Student: The target is ribosome-binding factor A from Legionellales.

Target sequence: MSSSSKRVRRMADLIQREVSLILRQHVVDPRLQQLVITLVEMSPDLKSARILFTVPDAEMVDDVMQALTKASGFMRSQMAKTAELRYVPKLFFQYDAQLLQAERLSNLIDQVAPSAEQ

Starting minibinder: QRFSSYSEEARRQYLEALAGLERVLERPSSSDVFPLLDGLIEFARTNGKRMGRYHAEQLERLAEAARARLQ

Predicted complex (target, then binder):
């Protein structure tokens, strides 16, 4: 892994931690209280971050996206207060739809052998 | 701007692991079910950086739940 890739990964980890803390500690919008960040992907120049998230109910996604859009400037303002960031990246939030497959598999596990093997 | 190929690889690996788990669940009586589930658990435990910690934890939980259900 190149030193450039290590820096991108380290920044992604930092962004994930900082955004999660801000959402928990400084954002009061009730639509964002159950949001979990699942992955952060950084652009190679570190100027953009794609932030994948999940929520308990997929029907919440449109409202959560709207709330995240409204909160984005505030979150970047809070991030600017940390000494670890030379630049505050632009934030692109995206629903982590691949977790829908994980939920489907959880349901399949519950059904595959409920009585047949025991 | 396009995001790094590392992040796309992480997503692909998670989805491939979930597909592997699904294939195991399609044939729950196969003689290789438990070795395959143990392999997925080990893959999840050792590849958190590659697929993302949250996804690795979810994969491990699912594979362990499947193993427990089928024992």
């Amino acid at each position: 892994m190149s030193s450039s890739s290590k820096r991108v990964r380290r920044m992604a980890d930092l962004i994930q931690r900082e955004v999660s803390l801000i959402l928990r500690q400084h954002v009061v919008d009730p639509r964002l209280q159950q949001l979990v960040i699942t992955l952060v992907e950084m652009s190679p120049d570190l100027k953009s971050a794609r932030i994948l998230f999940t929520v308990p109910d997929a029907e919440m996604v449109d409202d959560v996206m709207q709330a995240l859009t409204k909160a984005s400037g505030f979150m970047r303002s809070q991030m600017a207060k940390t000494a670890e960031l030379r630049y505050v990246p632009k934030l692109f939030f995206q629903y982590d739809a691949q977790l829908l497959q994980a939920e489907r598999l959880s349901n399949l596990i519950d059904q595959v052998a409920p009585s047949a093997e025991q | 701007q396009r995001f790094s190929s590392y992040s796309e690889e992480a997503r692909r690996q998670y989805l491939e692991a979930l597909a592997g788990l699904e294939r195991v669940l399609e044939r729950p009586s196969s003689s290789d079910v438990f070795p395959l589930l143990d392999g997925l658990i080990e893959f999840a435990r050792t590849n958190g950086k590659r697929m993302g910690r949250y996804h690795a934890e979810q994969l491990e939980r699912l594979a362990e739940a499947a193993r427990a259900r089928l024992q």

Tutor: Every structure and every shift in binding here is computed, not measured.

Student: Binder Leu62, in helix 3, packs against target Ala102, Ser106 and Ile109. Does Leu62Phe improve predicted binding over the starting design?

Tutor: No, it declines sharply, and no reliable pose emerges. The ring is probably too bulky for this spot against the target helix.

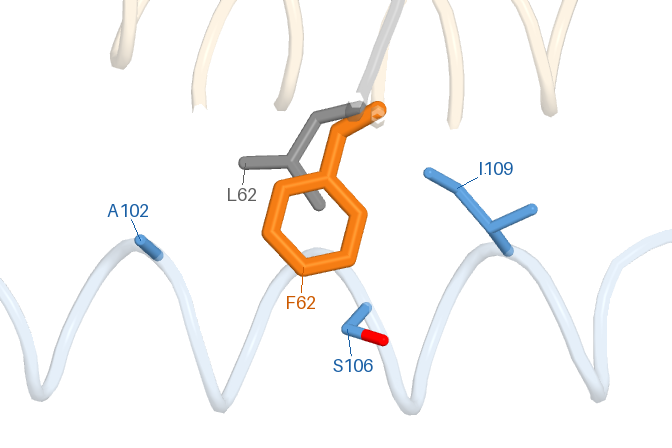
Leu62Phe on the earlier pose beside target Ala102, Ser106 and Ile109, with the old side chain gray, the new orange and target residues blue. Each close-up shows one of several predicted models, with close polar atoms joined by dashes; the description keeps to bonds found in a majority of the models.

Student: Binder Tyr14 rests on target Gln98 and Leu99, while Lys49 and Gly52 graze target Arg9 and Leu39, respectively. Is the binder improved by Tyr14Ile/Lys49Tyr/Gly52Ala?

Tutor: It appears not; predicted binding is far worse. The pose is uncertain, and the three changes' effects cannot be separated.

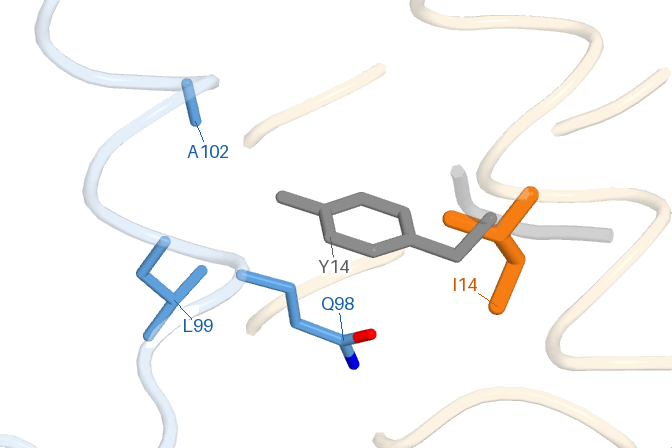
Tyr14Ile on the earlier pose, with target Gln98, Leu99 and Ala102.

Student: Binder Glu22, in helix 1, forms a salt bridge with target Arg104 and touches Leu105. Is Glu22Trp likely to strengthen binding?

Tutor: No, it is predicted to weaken it greatly, leaving no dependable pose. Trading a charge pair for a large neutral ring may explain that.

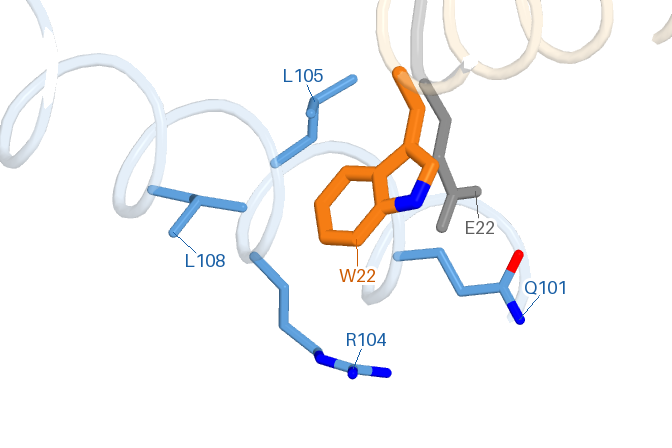
Glu22Trp with target Gln101, Arg104, Leu105 and Leu108.

Student: Binder Phe3, in the opening loop, lies against target Glu41, Met42, Ser48, Ala49 and Arg50. Would I regret ordering Phe3Leu?

Tutor: Not really; predicted binding is about unchanged, so the start remains the incumbent. Leucine only brushes target Glu41, Met42 and Ser43, but binder Leu25 gains contact with target Leu108, perhaps compensating.

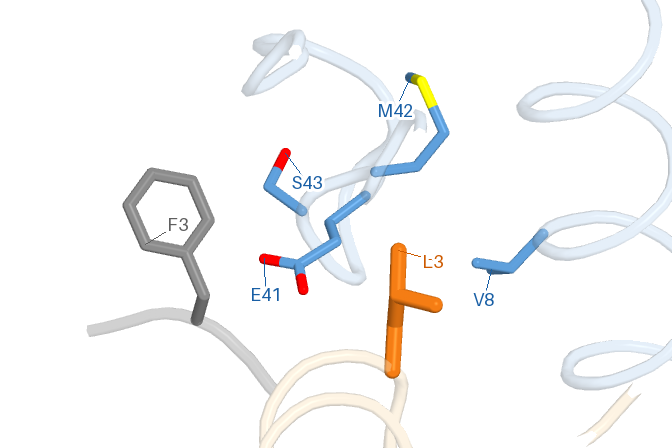
Phe3Leu, with the old binder on the new pose, near target Glu41, Met42 and Ser43.

Student: Binder Ser7 touches target Glu41, and Glu8 pairs with target Arg50. Binder Arg69 meets target Ile109 and Pro114 and hydrogen-bonds to Asp110's backbone. True or false: Ser7Arg/Glu8Gly/Arg69His binds about as well as the incumbent?

Tutor: False; it is predicted to bind far worse, without a trustworthy pose. Removing a salt bridge, putting flexible glycine in a helix and shortening residue 69 could each contribute.

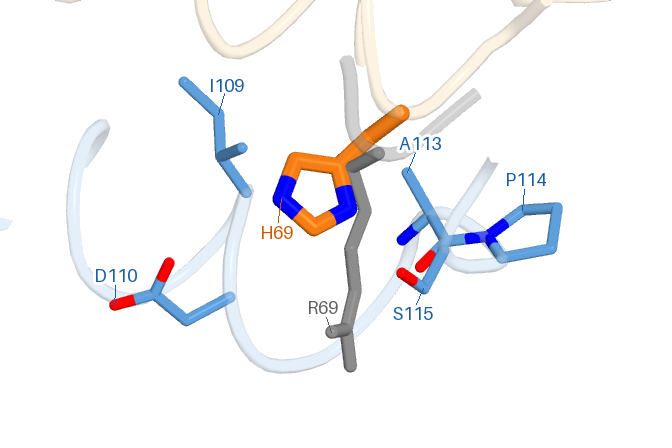
Arg69His with target Ile109, Asp110 and Pro114.

Student: Binder Phe3 covers the target's Glu41 to Arg50 patch, Tyr6 leans on target Arg9, and Ser7 on target Glu41. Does Phe3Trp/Tyr6Glu/Ser7Ala improve on the incumbent?

Tutor: Yes, predicted binding improves, making this the incumbent. Trp3 additionally reaches target Ser43 and Phe92, Glu6 touches target Ser5 and forms a salt bridge with Arg9, and Ala7 still meets Glu41. Binder Leu70 also gains target Val112. A broader ring and complementary charge plausibly help, though neither is isolated.

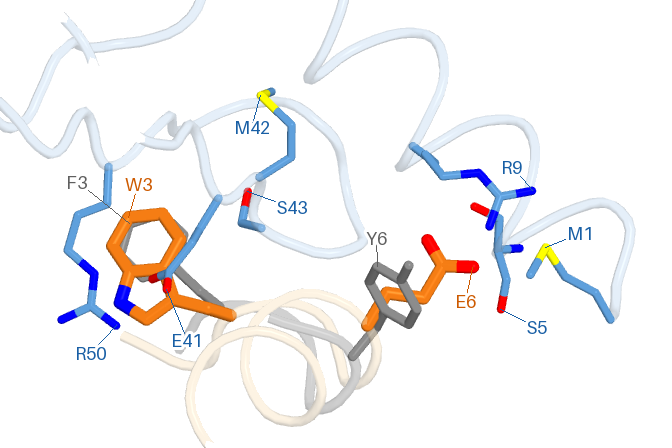
Phe3Trp and Tyr6Glu with target Ser5, Arg9, Glu41, Met42, Ser43 and Arg50.

Student: Binder His55, in helix 3, contacts target Thr38 and Leu39 and hydrogen-bonds to Asp96. Does His55Arg make a better binder?

Tutor: It appears not; the prediction hardly moves, and histidine stays. Arginine gains a salt bridge with target Asp96 and a hydrogen bond to Gln98, but lost packing, including binder Leu70's on target Val112, may cancel that.

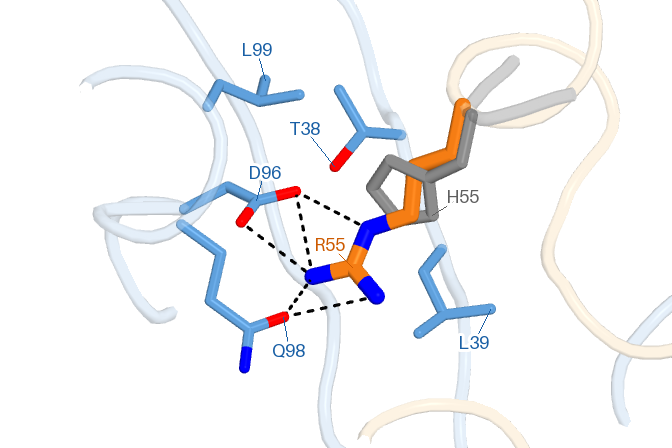
His55Arg with target Thr38, Leu39, Asp96 and Gln98.

Student: Binder Tyr14, in helix 1, still sits on target Gln98 and Leu99. Is Tyr14Val likely to strengthen binding?

Tutor: No, the predicted loss is large, with no convincing pose. Valine probably lacks the ring's reach, and its beta-branching suits helices poorly.

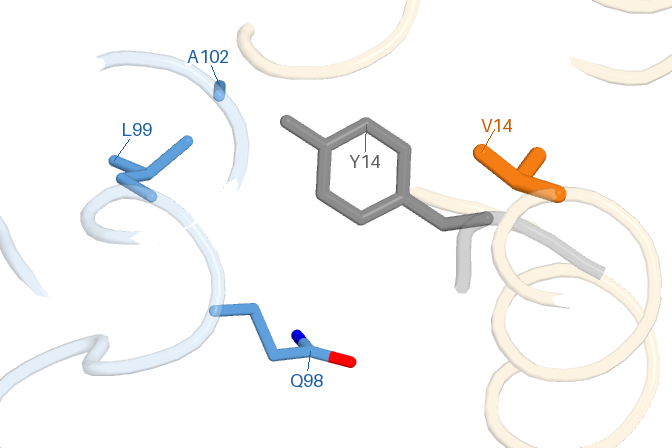
Tyr14Val on the earlier pose, with target Gln98, Leu99 and Ala102.

Student: Binder Thr46, in helix 2, has no lasting target contact. Would I regret ordering Thr46Ser?

Tutor: Not really; predicted binding is similar, and the incumbent stands. Serine also stays off the target, and binder Leu70 losing target Val112 seems to matter little.

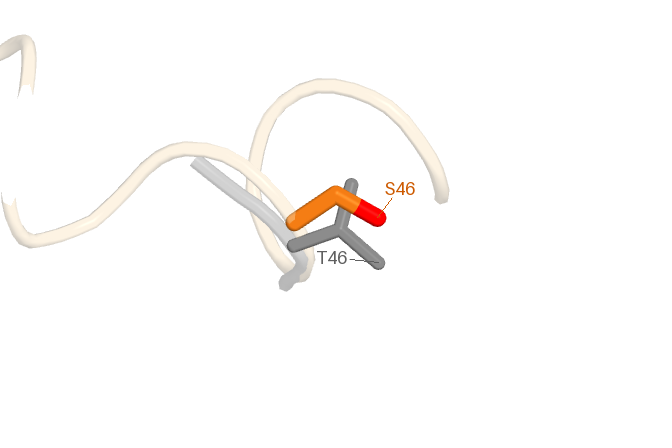
Thr46Ser, with no target residue close enough to draw.

Student: Binder Glu6, early in helix 1, touches target Ser5 and pairs with Arg9. True or false: Glu6Trp and the incumbent bind about equally?

Tutor: False; the variant is predicted to bind worse. Tryptophan packs against target Arg9 but cannot complement its charge, which may be the cost.

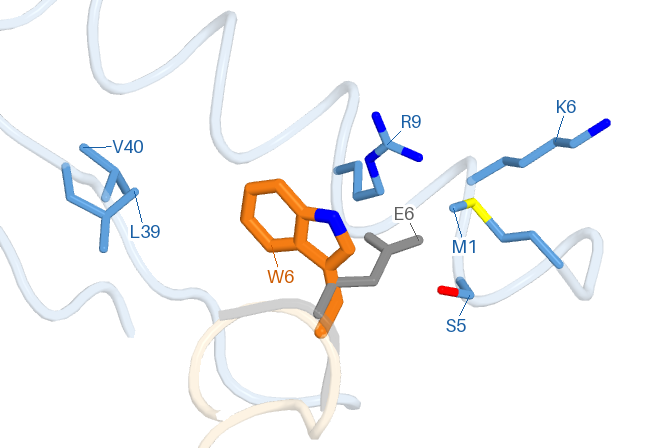
Glu6Trp with target Ser5, Arg9 and Leu39.

Student: Binder Ser29 and Lys49 make no consistent target contact, and loop residue Gly52 skims target Leu39. Does Ser29Pro/Lys49Arg/Gly52Met improve on the incumbent?

Tutor: No, predicted binding falls steeply. Pro29 and Arg49 stay off the target, Met52 only skims Leu39, and binder His55 loses its packing there. These contacts hardly explain so large a drop.

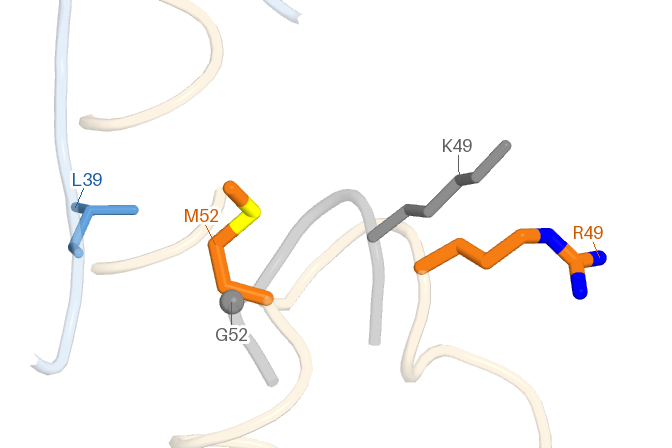
Gly52Met and Lys49Arg with target Leu39.

Student: Is the binder improved by Tyr14Phe, where the tyrosine contacts target Gln98 and Leu99?

Tutor: It appears so; predicted binding is stronger, and this becomes the incumbent. Phe14 keeps both contacts, though binder Leu70 leaves target Val112. Given valine's result, the ring seems to matter, while the hydroxyl may be costly to bury.

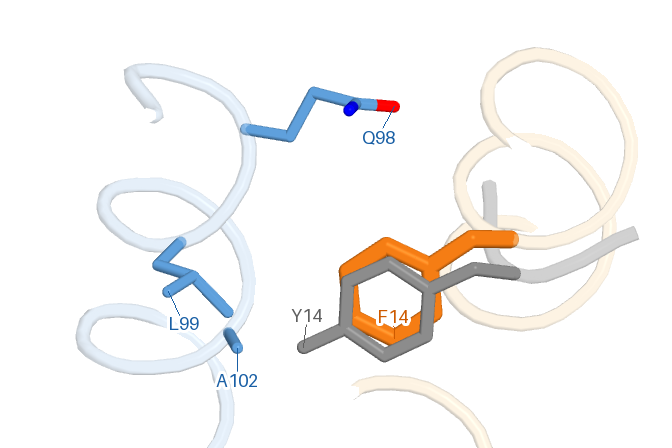
Tyr14Phe with target Gln98, Leu99 and Ala102.

Student: Binder Gly52 makes only glancing contact with target Leu39. Is Gly52Met alone likely to strengthen binding?

Tutor: No, it is predicted to weaken it severely, and the pose becomes uncertain. The loop may need a backbone shape that glycine adopts easily, or lack room for a side chain. That would fit both earlier designs that replaced it.

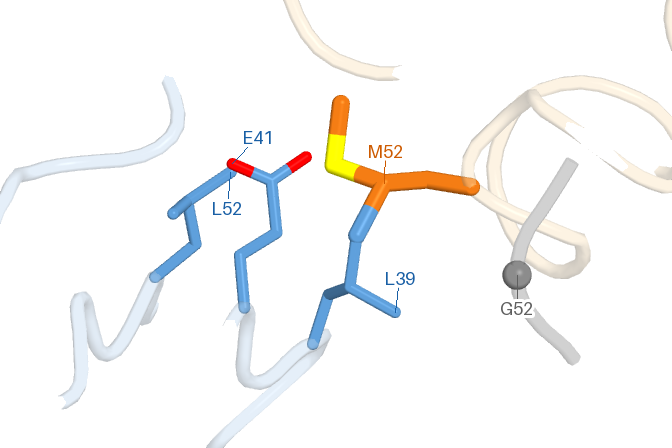
Gly52Met with target Leu39, Glu41 and Leu52.

Student: Binder Gln13, in helix 1, has no persistent target contact. Would I regret ordering Gln13Leu?

Tutor: No, predicted binding improves, and it becomes the incumbent. Leu13 also stays off the target, but binder Ser4 gains a hydrogen bond to target Met42's backbone. Leucine may steady the helix, though the contacts don't establish that.

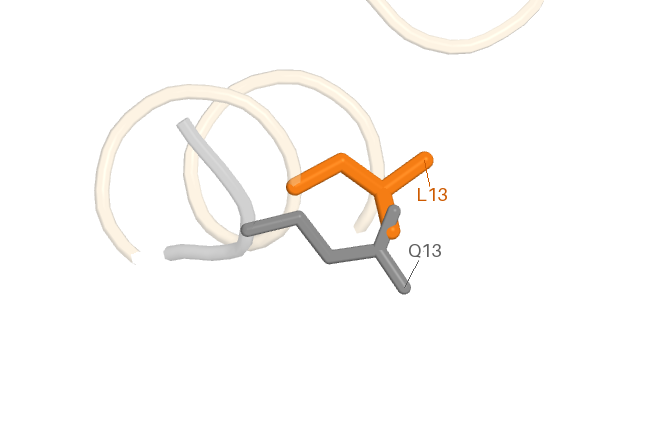
Gln13Leu, with no target residue near enough to show.

Student: Binder Glu6 now hydrogen-bonds to target Ser5 and touches Val8. Binder Leu25 meets target Leu108 and Ile109, and Leu62 meets target Ala102, Ser106 and Ile109. True or false: Glu6Ser/Leu25Gln/Leu62Val binds about as well as the incumbent?

Tutor: False; predicted binding is much worse, with no reliable pose. Making one leucine polar and shrinking another probably erodes the hydrophobic interface, but no change can be singled out.

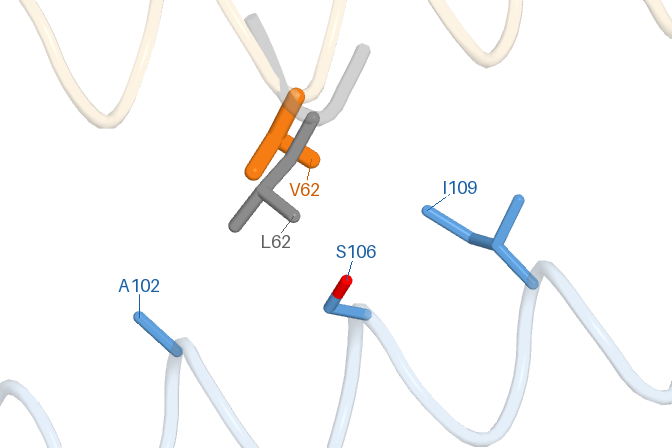
Leu62Val on the earlier pose, with target Ala102, Ser106 and Ile109.

Student: Binder Leu21, in helix 1, packs against target Leu105. Does Leu21Ile improve on the incumbent?

Tutor: No, predicted binding declines. Isoleucine keeps that contact, but binder Glu22 shifts from target Leu105 to Leu108, Ala65 gains target Ile109, and Ser4 loses a hydrogen bond to target Met42. Branching near the backbone may nudge the helix out of position.

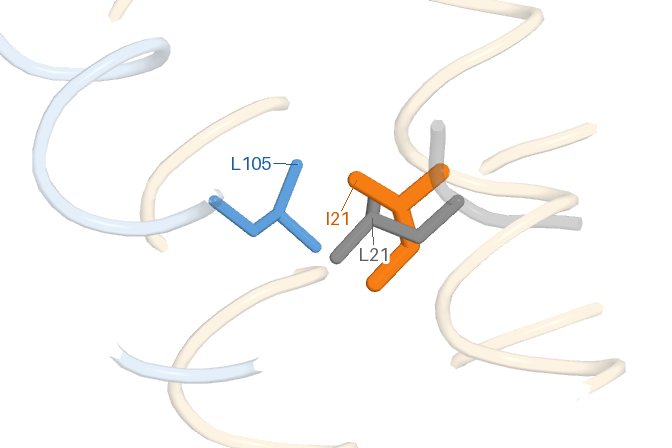
Leu21Ile with target Leu105.

Student: Binder Arg11, in helix 1, lies near the like-charged target Arg50. Does Arg11Lys make a better binder?

Tutor: It appears not; predicted binding worsens. Lysine packs against target Gln98 and the close approach of like charges disappears, so the contacts don't explain the loss.

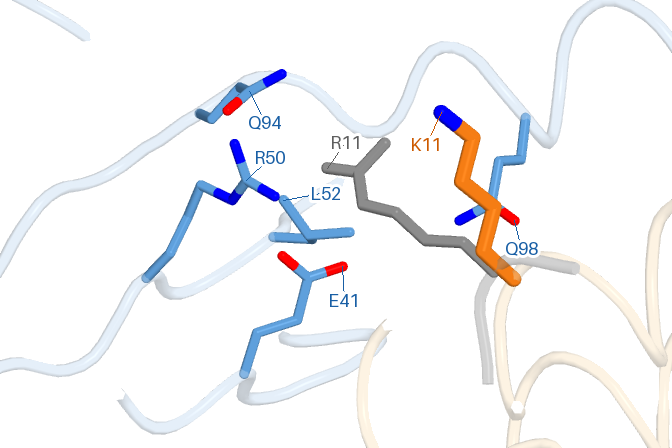
Arg11Lys with target Glu41, Arg50 and Gln98.

Student: Binder Trp3 covers the target's Glu41 to Arg50 patch and Phe92, Glu6 contacts target Ser5 and Val8, and Gln58 grazes target Leu99. Is Trp3Phe/Glu6Tyr/Gln58Glu likely to strengthen binding?

Tutor: No, a large weakening is predicted. Phe3 keeps tryptophan's partners, Tyr6 moves onto target Arg9 and Leu39, and Glu58 brushes target Leu99 and Ala102. Binder Ser4 loses a hydrogen bond to target Met42. The ring at 6 or the new charge near hydrophobic residues could contribute.

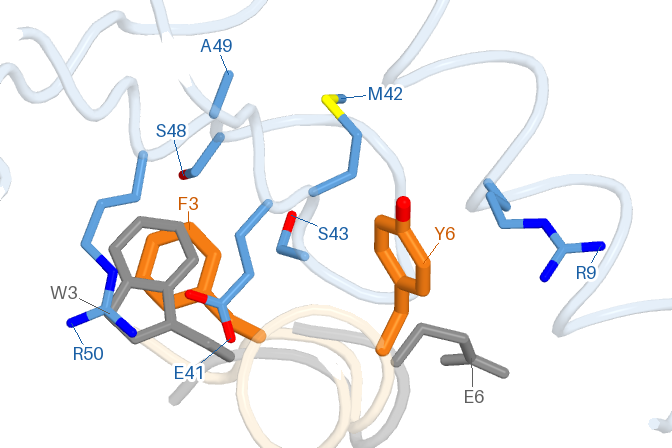
Trp3Phe and Glu6Tyr with target Arg9, Glu41, Met42 and Arg50.

Student: With binder Glu6 against target Ser5 and Val8, would I regret ordering Glu6Phe?

Tutor: Probably; predicted binding gets worse. Phe6 packs against target Arg9 and Leu39. Binder residues 4, 6 and 7 now hydrogen-bond to target Glu41, but Ser4 loses both bonds to Met42. As with tryptophan, a ring seems a poor substitute for glutamate's polar contacts.

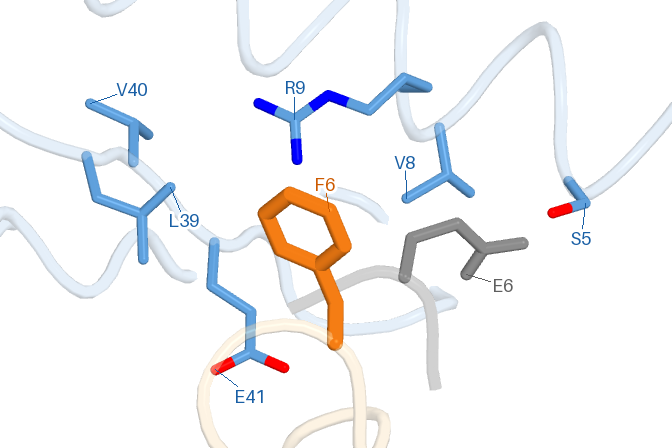
Glu6Phe with target Ser5, Val8, Arg9, Leu39 and Glu41.

Student: Which design is best overall?

Tutor: The incumbent, carrying Phe3Trp/Tyr6Glu/Ser7Ala/Gln13Leu/Tyr14Phe. It is predicted to bind far better than the start, with a confidently modelled interface.

Final sequence: QRWSSEAEEARRLFLEALAGLERVLERPSSSDVFPLLDGLIEFARTNGKRMGRYHAEQLERLAEAARARLQ

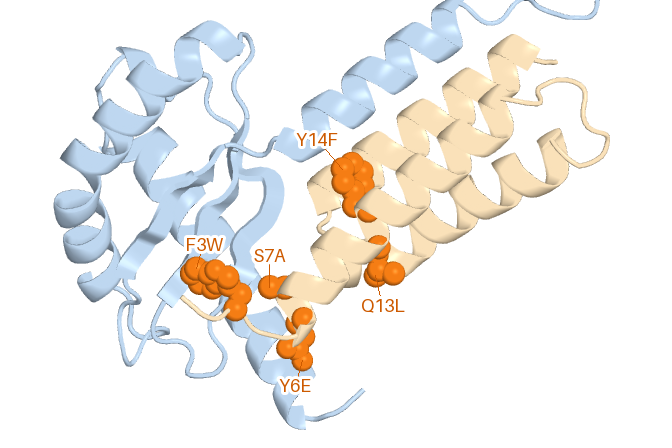
The whole final complex, target pale blue and binder pale orange, with side chains that differ from the start as orange spheres.

Student: What does this target want from a binder?

Tutor: The predictions favor a hydrophobic face along the target helix from Gln98 to Ile109, formed by binder Phe14, leucines 15, 18, 21, 25 and 62, and Ala66. Binder Glu22 adds a salt bridge to target Arg104, and Arg69 bonds to the backbone at the helix's end.

On the target's strands, they favor binder Trp3 near Met42 and Phe92, with Ser4 bonding to Met42's backbone, although residue 3 showed some tolerance. Binder Tyr54, never varied, covers target Val36 and Thr38, and either histidine or arginine at 55 can engage target Asp96.

Elsewhere on the binder, they favor Glu6, Arg11, Leu13 and Gly52. They disfavor rings at 6, 22 and 62, beta-branched residues at 14 and 21, and methionine at 52.